# Substitutions in a nanobody designed against ComEA

The target is competence protein ComEA from an unclassified Bermanella.

Target sequence: MLFTIRLKRLSLCLLATMLCSMPVLAQTDDQNDAQPSAQPASKSTQVDINTANEAQLSQLSQVGKKKAQEIIRHRELNGPFKTVEDLVKVKGIGQNTLEKNRGRLLAGQ

Starting nanobody, numbered sequentially along the chain: QVQLQESGGGLVQAGGSLRLSCAASGSISGIVRMGWYRQAPGKQRELLASIYRAGTIDYADSVKDRFTISRDNAKNTVYLQINSLKPEDTAVYYCNSRKFEGPTHVSEYWGQGTQVTVSS

Here is the predicted structure of the unmutated complex.
Amino acid sequence: MLFTIRLKRLSLCLLATMLCSMPVLAQTDDQNDAQPSAQPASKSTQVDINTANEAQLSQLSQVGKKKAQEIIRHRELNGPFKTVEDLVKVKGIGQNTLEKNRGRLLAGQ
Amino acid sequence: QVQLQESGGGLVQAGGSLRLSCAASGSISGIVRMGWYRQAPGKQRELLASIYRAGTIDYADSVKDRFTISRDNAKNTVYLQINSLKPEDTAVYYCNSRKFEGPTHVSEYWGQGTQVTVSS
Repeated sequence: MLFTIRLKRLSLCLLATMLCSMPVLAQTDDQNDAQPSAQPASKSTQVDINTANEAQLSQLSQVGKKKAQEIIRHRELNGPFKTVEDLVKVKGIGQNTLEKNRGRLLAGQ
Repeated sequence: QVQLQESGGGLVQAGGSLRLSCAASGSISGIVRMGWYRQAPGKQRELLASIYRAGTIDYADSVKDRFTISRDNAKNTVYLQINSLKPEDTAVYYCNSRKFEGPTHVSEYWGQGTQVTVSS
């Protein structure tokens, strides 16, 4: 009985082989590293406080995981921010944090 | 765990009015937003109006002069008053809610929809 389980594992190995045929674009690996963009990410991508996810919000200066969650909580409870200045209404975010990020913030709608 | 029931649709002549209702039931204490959407045949679903727990209301530009969203918290019901109806308002109208399920997790719930048909 126990050895029948091992024979069924062979079918899963074929699935793994299909993964190799899918590398249509396993180029996500070495080729990306082997040809790193020599350009630093110099274009600051604006962070839209009305649509950004927790990870994107956590990239802001002085905004960690908890503050990013509070931003999301605030906009879900109260609706979208009208201006970037409204970010200071979020618990744990004050004027200093706003000013450090001002050039990167967008309040889209 | 949230059930949404729309009502109030039907056939109406151009220029007429309807009031749609959406009653929420089940585990409703975490609901933070109720909204109305519509989908006409062959078109994408579009957001029409939102009302947030804190009281903020937003409308799509296309309808803000004719549609009014309101809420009765005692009945856990939101309404959409739709006035000056045009044939292009013919669509299935859907109620939607967003609810906190955890610290960062928001779930969406949809009603079955109510048909609005505007005849010329």

All structures and outcomes here are computed predictions, and none has been measured experimentally.

## Y52R and T56V

For Y52R with T56V, predicted binding to the target is lower. Both substitutions lie in the binder's CDR2. Neither design docks convincingly, so contacts cannot explain the difference. The starting nanobody remains the template, the design on which the next variant is built.

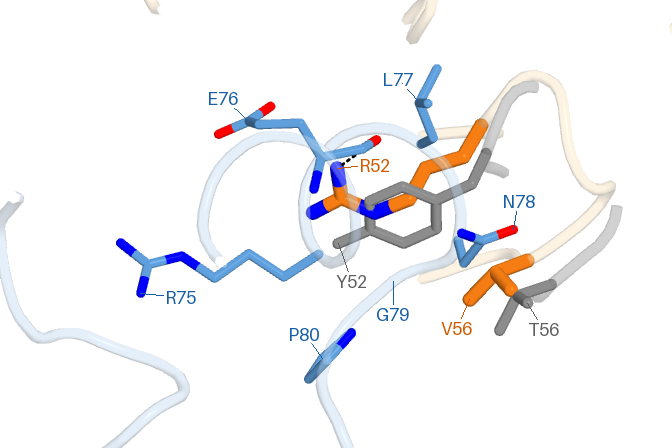
Y52R and T56V near target R75 to P80, with old side chains gray, new ones orange and target residues blue. The close-ups each come from a single predicted structure, whose polar contacts are dashed; the text counts only contacts that most of the models share.

## A54R and T56N

I'd call A54R with T56N a predicted winner for binding the target. The binder now takes a defined position, with CDR2 against the end of a target helix. Binder R54 rests on target L77 and N78 and forms a backbone-to-backbone hydrogen bond with L77. Binder N56 lies against target N78 and hydrogen-bonds to its backbone, a natural role for an amide. Either substitution could be responsible, and both enter the template.

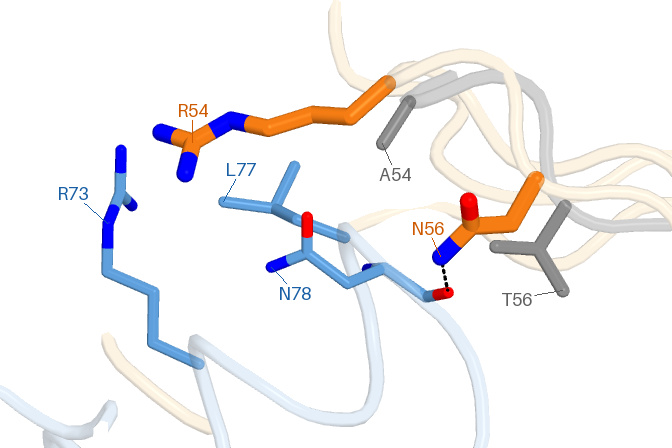
A54R and T56N with target R73, L77 and N78.

## R54V and N56S

In the modelled complex, R54V with N56S strongly reduces affinity. The template's hydrogen bonds to target L77 and N78 give way to uncertain docking. Branched valine may distort the loop, or serine may fall short of asparagine's reach. The template is unchanged.

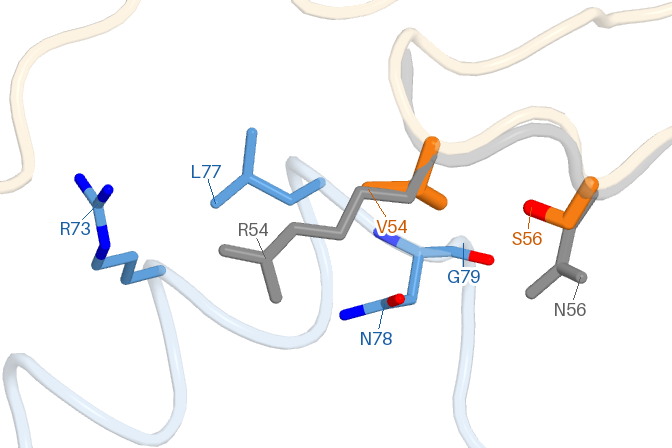
R54V and N56S overlaid on the template pose, with target R73 and L77 to G79.

## Y52Q and R98H

Y52Q with R98H is predicted to give a far poorer binder than the template. Binder Y52 normally covers target N78, G79 and P80, while R98 in the binder's CDR3 forms a salt bridge with target E76. Glutamine lacks the ring, histidine is shorter than arginine and mostly uncharged, and the variant cannot be placed reliably.

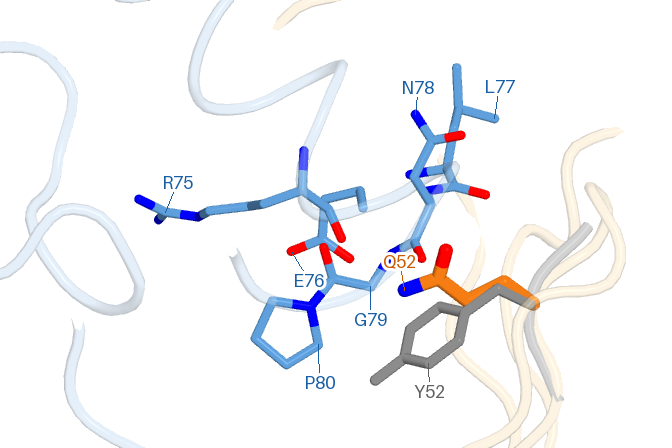
Y52Q overlaid on the template pose, with target R75 to P80.

## Y52L and R53K

If we introduce Y52L and R53K, we expect much looser binding. In the template's CDR2, R53 leans on target L77 and Y52 spans target N78 to P80. The replacements preserve hydrophobicity and charge, yet no clear binding mode emerges, suggesting that shape matters at one or both positions.

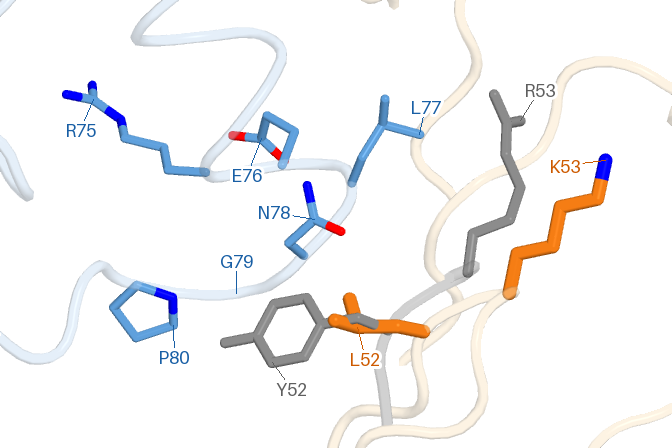
Y52L and R53K beside target R75 to P80.

## Y52P

For Y52P, computed binding is far lower. This single substitution removes the ring lying over target N78 to P80 and leaves the binder's position unresolved. Proline may also disturb the CDR2 backbone.

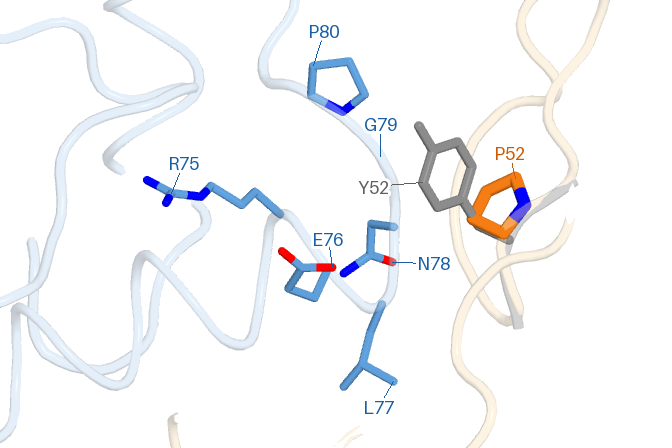
Y52P superposed on the template pose, near target R75 to P80.

## R54W and R98D

I'd call R54W with R98D a heavy loser for predicted binding. Bulky tryptophan replaces the arginine against target L77 and N78, and aspartate puts a negative charge where the binder paired with target E76. Crowding or repulsion could explain why no dependable complex appears.

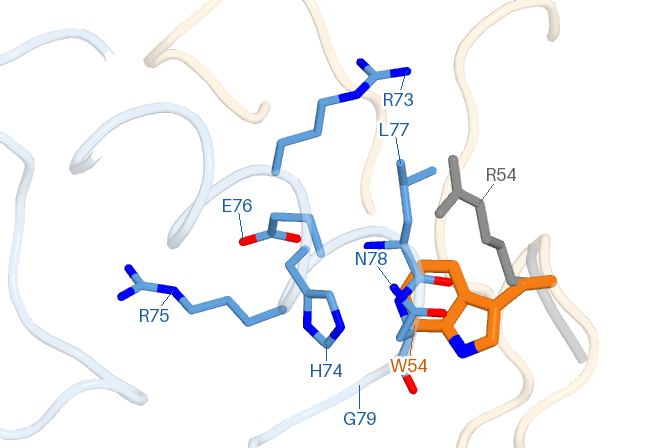
R54W superposed on the template pose, near target R73 to G79.

## V32D and R33M

V32D with R33M sharply reduces modelled affinity. In the template's CDR1, V32 sits against target E76 and L77, whereas R33 has no lasting partner. The variant's docking is uncertain. An aspartate probably suits neither the acidic nor the hydrophobic neighbour, although R33M may contribute indirectly.

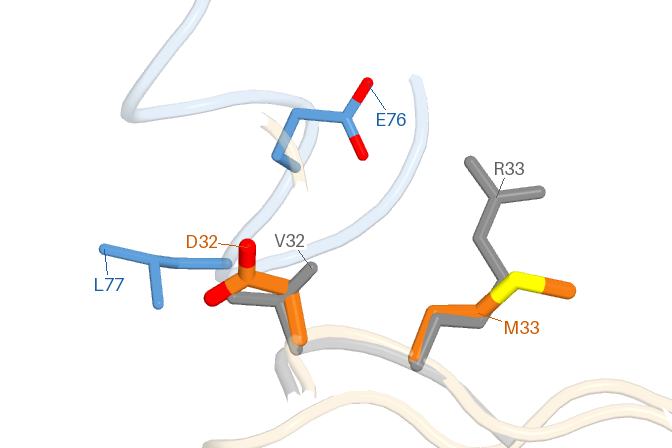
V32D and R33M overlaid on the template pose, with target E76 and L77.

## Y52Q

Y52Q alone is expected to bind far more poorly than the template. Even with binder R98 retained, the variant finds no settled position. A flexible, polar side chain apparently cannot replace tyrosine's broad face against target N78 to P80.

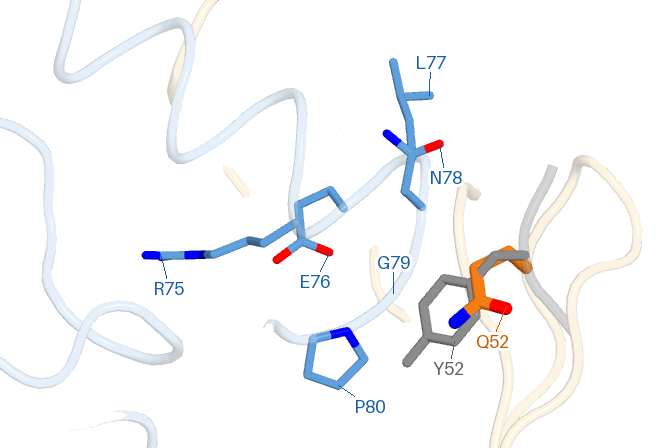
Y52Q beside target R75 to P80.

## R54G and D58E

If we introduce R54G and D58E, predicted binding holds about steady. Binder G54 keeps the backbone hydrogen bond to target L77 but loses arginine's packing. Also in CDR2, E58 rests on target P80, replacing the salt bridge from D58 to target K82. Binder Y52 trades contact with target P80 for L77. Neither original side chain appears essential, but without a gain the template stays.

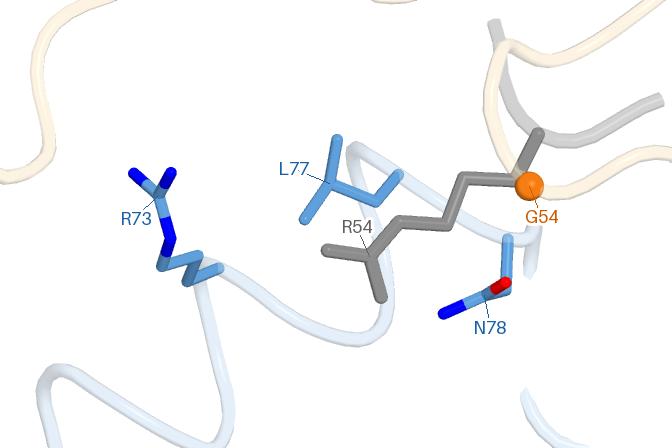
R54G with target R73, L77 and N78.

## Y52F and R54Q

For Y52F with R54Q, modelled binding is lower. Phenylalanine keeps the ring that meets target N78 to P80 but drops the hydroxyl, while glutamine replaces the arginine on target L77 and N78. With no trustworthy structure of this complex, the cause stays open.

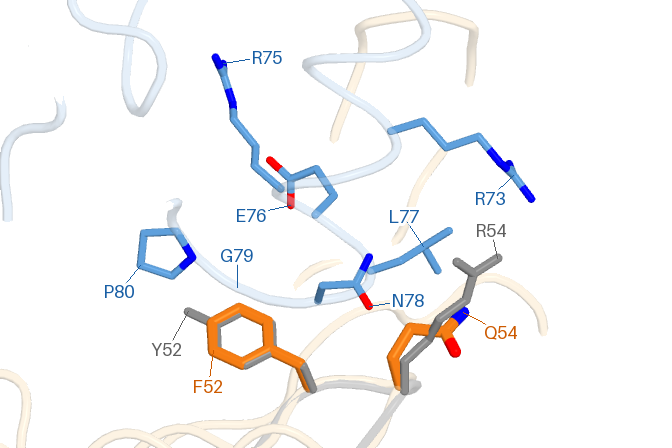
Y52F and R54Q overlaid on the template pose, with target R73 and R75 to P80.

## V32L and N56I

I'd call V32L with N56I a loser for predicted binding, by a wide margin. Leucine may be too large for valine's place against target E76 and L77, and isoleucine's side chain cannot reproduce the hydrogen bond to target N78. The variant docks too ambiguously to check either explanation.

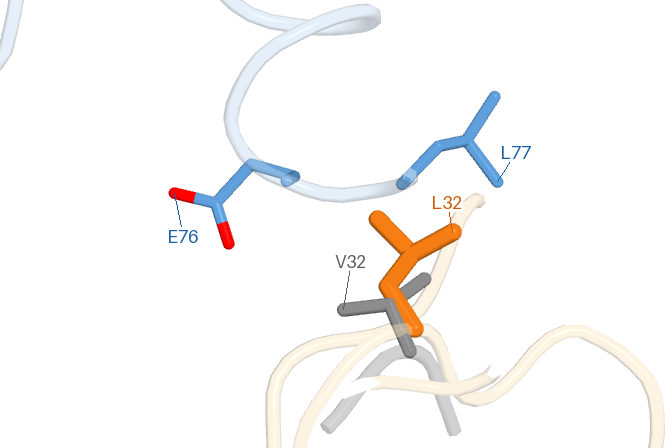
V32L beside target E76 and L77.

## Y52M

In the computed complex, Y52M greatly reduces affinity. Methionine replaces the ring on target N78 to P80, and the binder loses its defined orientation. Hydrophobicity alone seems insufficient here, perhaps because the target's glycine and proline suit a flat partner.

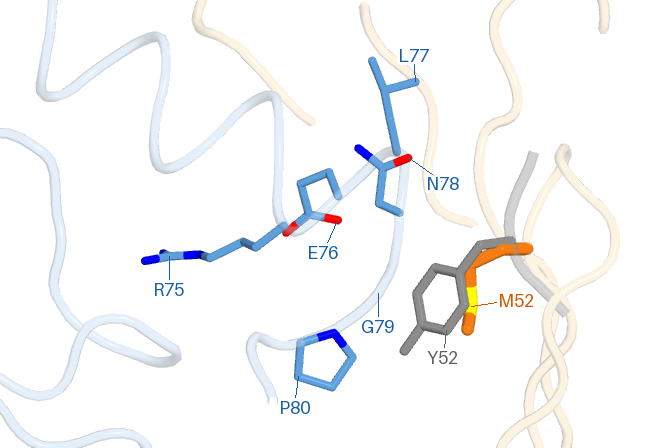
Y52M beside target R75 to P80.

## E108D

E108D is predicted to give a better binder than the template. The substitution shortens an acidic side chain in CDR3. Neither residue touches the target consistently, so direct contacts do not explain the gain. E108D joins A54R and T56N in the template.

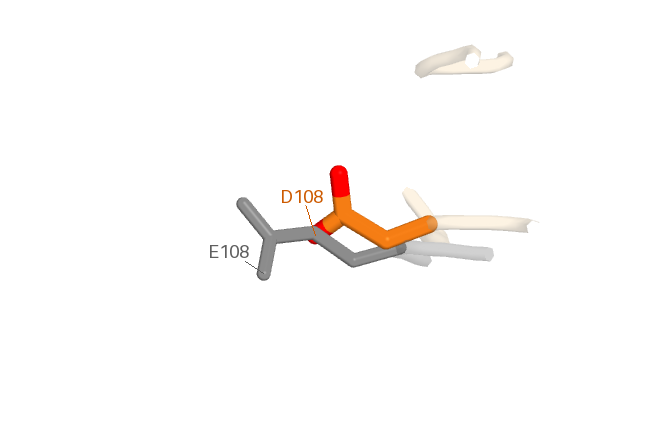
E108D, with no target residue near enough to draw.

## Y52E and R98H

If we introduce Y52E and R98H, we expect far looser binding. Template Y52 now lies across target L77 to P80, and binder R98 still pairs with target E76. The variant has no reliable placement, plausibly because it loses the ring and becomes more negative near an acidic target residue.

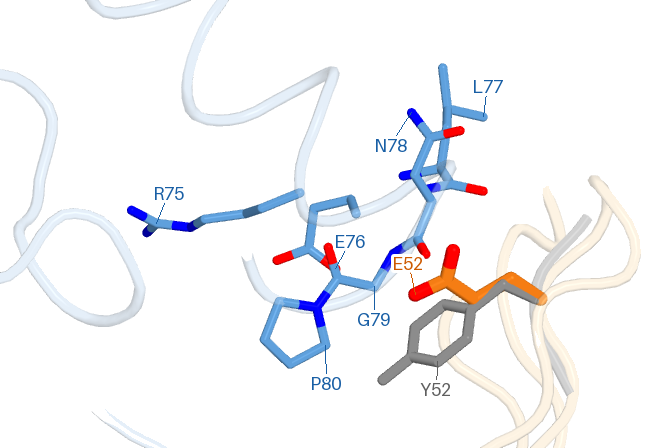
Y52E superposed on the template pose, near target R75 to P80.

## Y52A and D58S

For Y52A with D58S, predicted binding is much lower. Alanine is too small to cover target L77 to P80, serine cannot form the salt bridge with target K82, and docking becomes unclear. Earlier single substitutions make the missing tyrosine the likelier cause, though this pair does not isolate it.

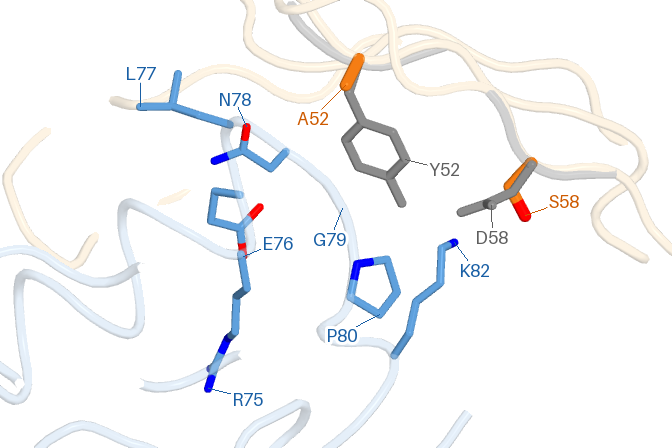
Y52A and D58S overlaid on the template pose, with target R75 to P80 and K82.

## D58I

I'd call D58I neutral for predicted binding. The salt bridge to target K82 disappears, isoleucine finds no regular partner, and binder N56 loses its packing against target N78. The bridge seems to add little, as is common for charge pairs exposed to water. The template keeps D58.

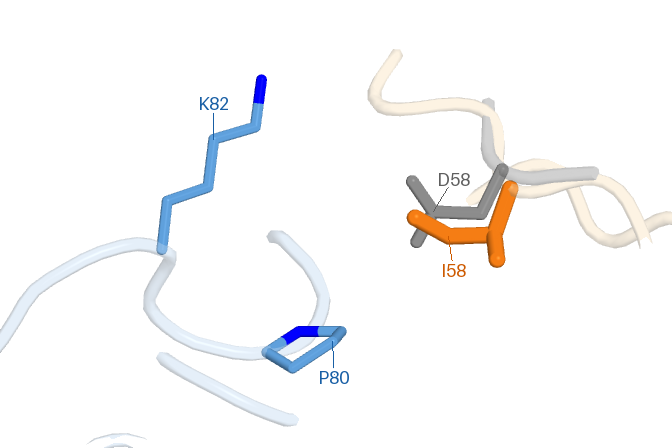
D58I with target P80 and K82.

## R53A and P103V

In the modelled complex, R53A with P103V enhances affinity. Binder A53 only grazes target L77, where arginine had rested. In CDR3, P103 had no stable contact, but V103 nestles against target Q69 and makes a backbone hydrogen bond to target R73. The binder shifts, and its Y52 leaves target P80. Removing proline may free the loop to meet the helix, although the two effects cannot be separated. Both substitutions enter the template.

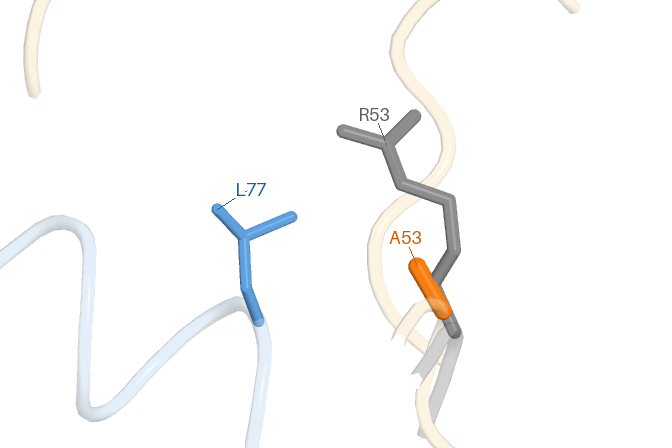
R53A beside target L77.

## D58H and T104P

D58H with T104P is expected to bind far more poorly than the template. Binder H58 merely brushes target P80, with no bridge to target K82. In CDR3, P104 loses threonine's contacts with target Q69 and I72.

As the binder moves, its Y52 regains target P80 and its V103 reaches target I72. However, binder R54 loses its hydrogen bond to target L77 and its contact with target N78, and binder F100 leaves target L77. Since other replacements of binder D58 are tolerated, proline is the more plausible cause, though it is not tested alone.

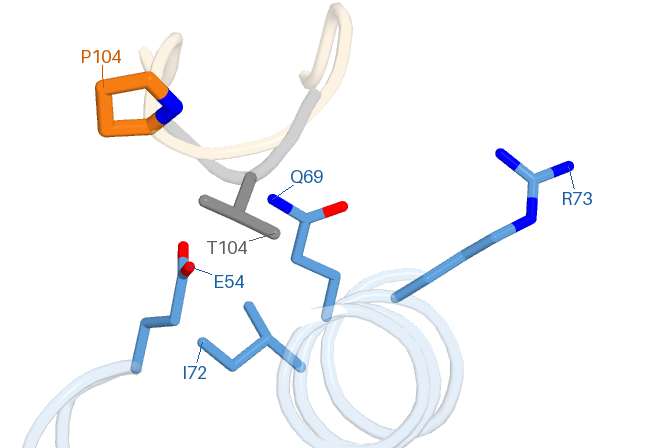
T104P with target E54, Q69, I72 and R73.

## Final design

The best design carries R53A, A54R, T56N, P103V and E108D. Its interface is confidently modelled, and it is predicted to bind far better than the starting nanobody.

Final sequence: QVQLQESGGGLVQAGGSLRLSCAASGSISGIVRMGWYRQAPGKQRELLASIYARGNIDYADSVKDRFTISRDNAKNTVYLQINSLKPEDTAVYYCNSRKFEGVTHVSDYWGQGTQVTVSS

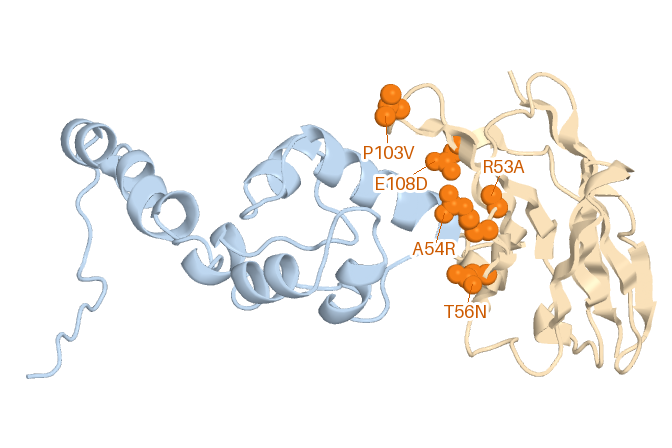
The final complex, with the target pale blue, the binder pale orange and side chains that differ from the start as orange spheres.

## What ComEA wants from a binder

The predictions favor a binder that covers the target helix from Q69 to N78 and the loop just beyond. In CDR2 they favor tyrosine at 52 over target L77 to G79, a backbone at 54 that hydrogen-bonds to target L77, and asparagine at 56 to reach the backbone of target N78. Arginine works at 54, but glycine also keeps the bond when paired with D58E. Position 58 is more permissive, and its salt bridge appears optional.

Target E76 is met by binder V32, F100, V106 and the positively charged R98, with F100 also lying on target R73 and L77. Further along the helix, the compact binder residues V103 and T104 together cover target Q69 and I72. Support for binder V32, N56, R98, V103 and T104 comes from paired substitutions, while F100 and V106 are never varied. Aspartate is favored over glutamate at binder position 108, without an evident contact.

The predictions argue most clearly against replacing binder Y52. More tentatively, they disfavor acidic residues facing target E76, losing the amide at binder position 56, and proline at binder position 104.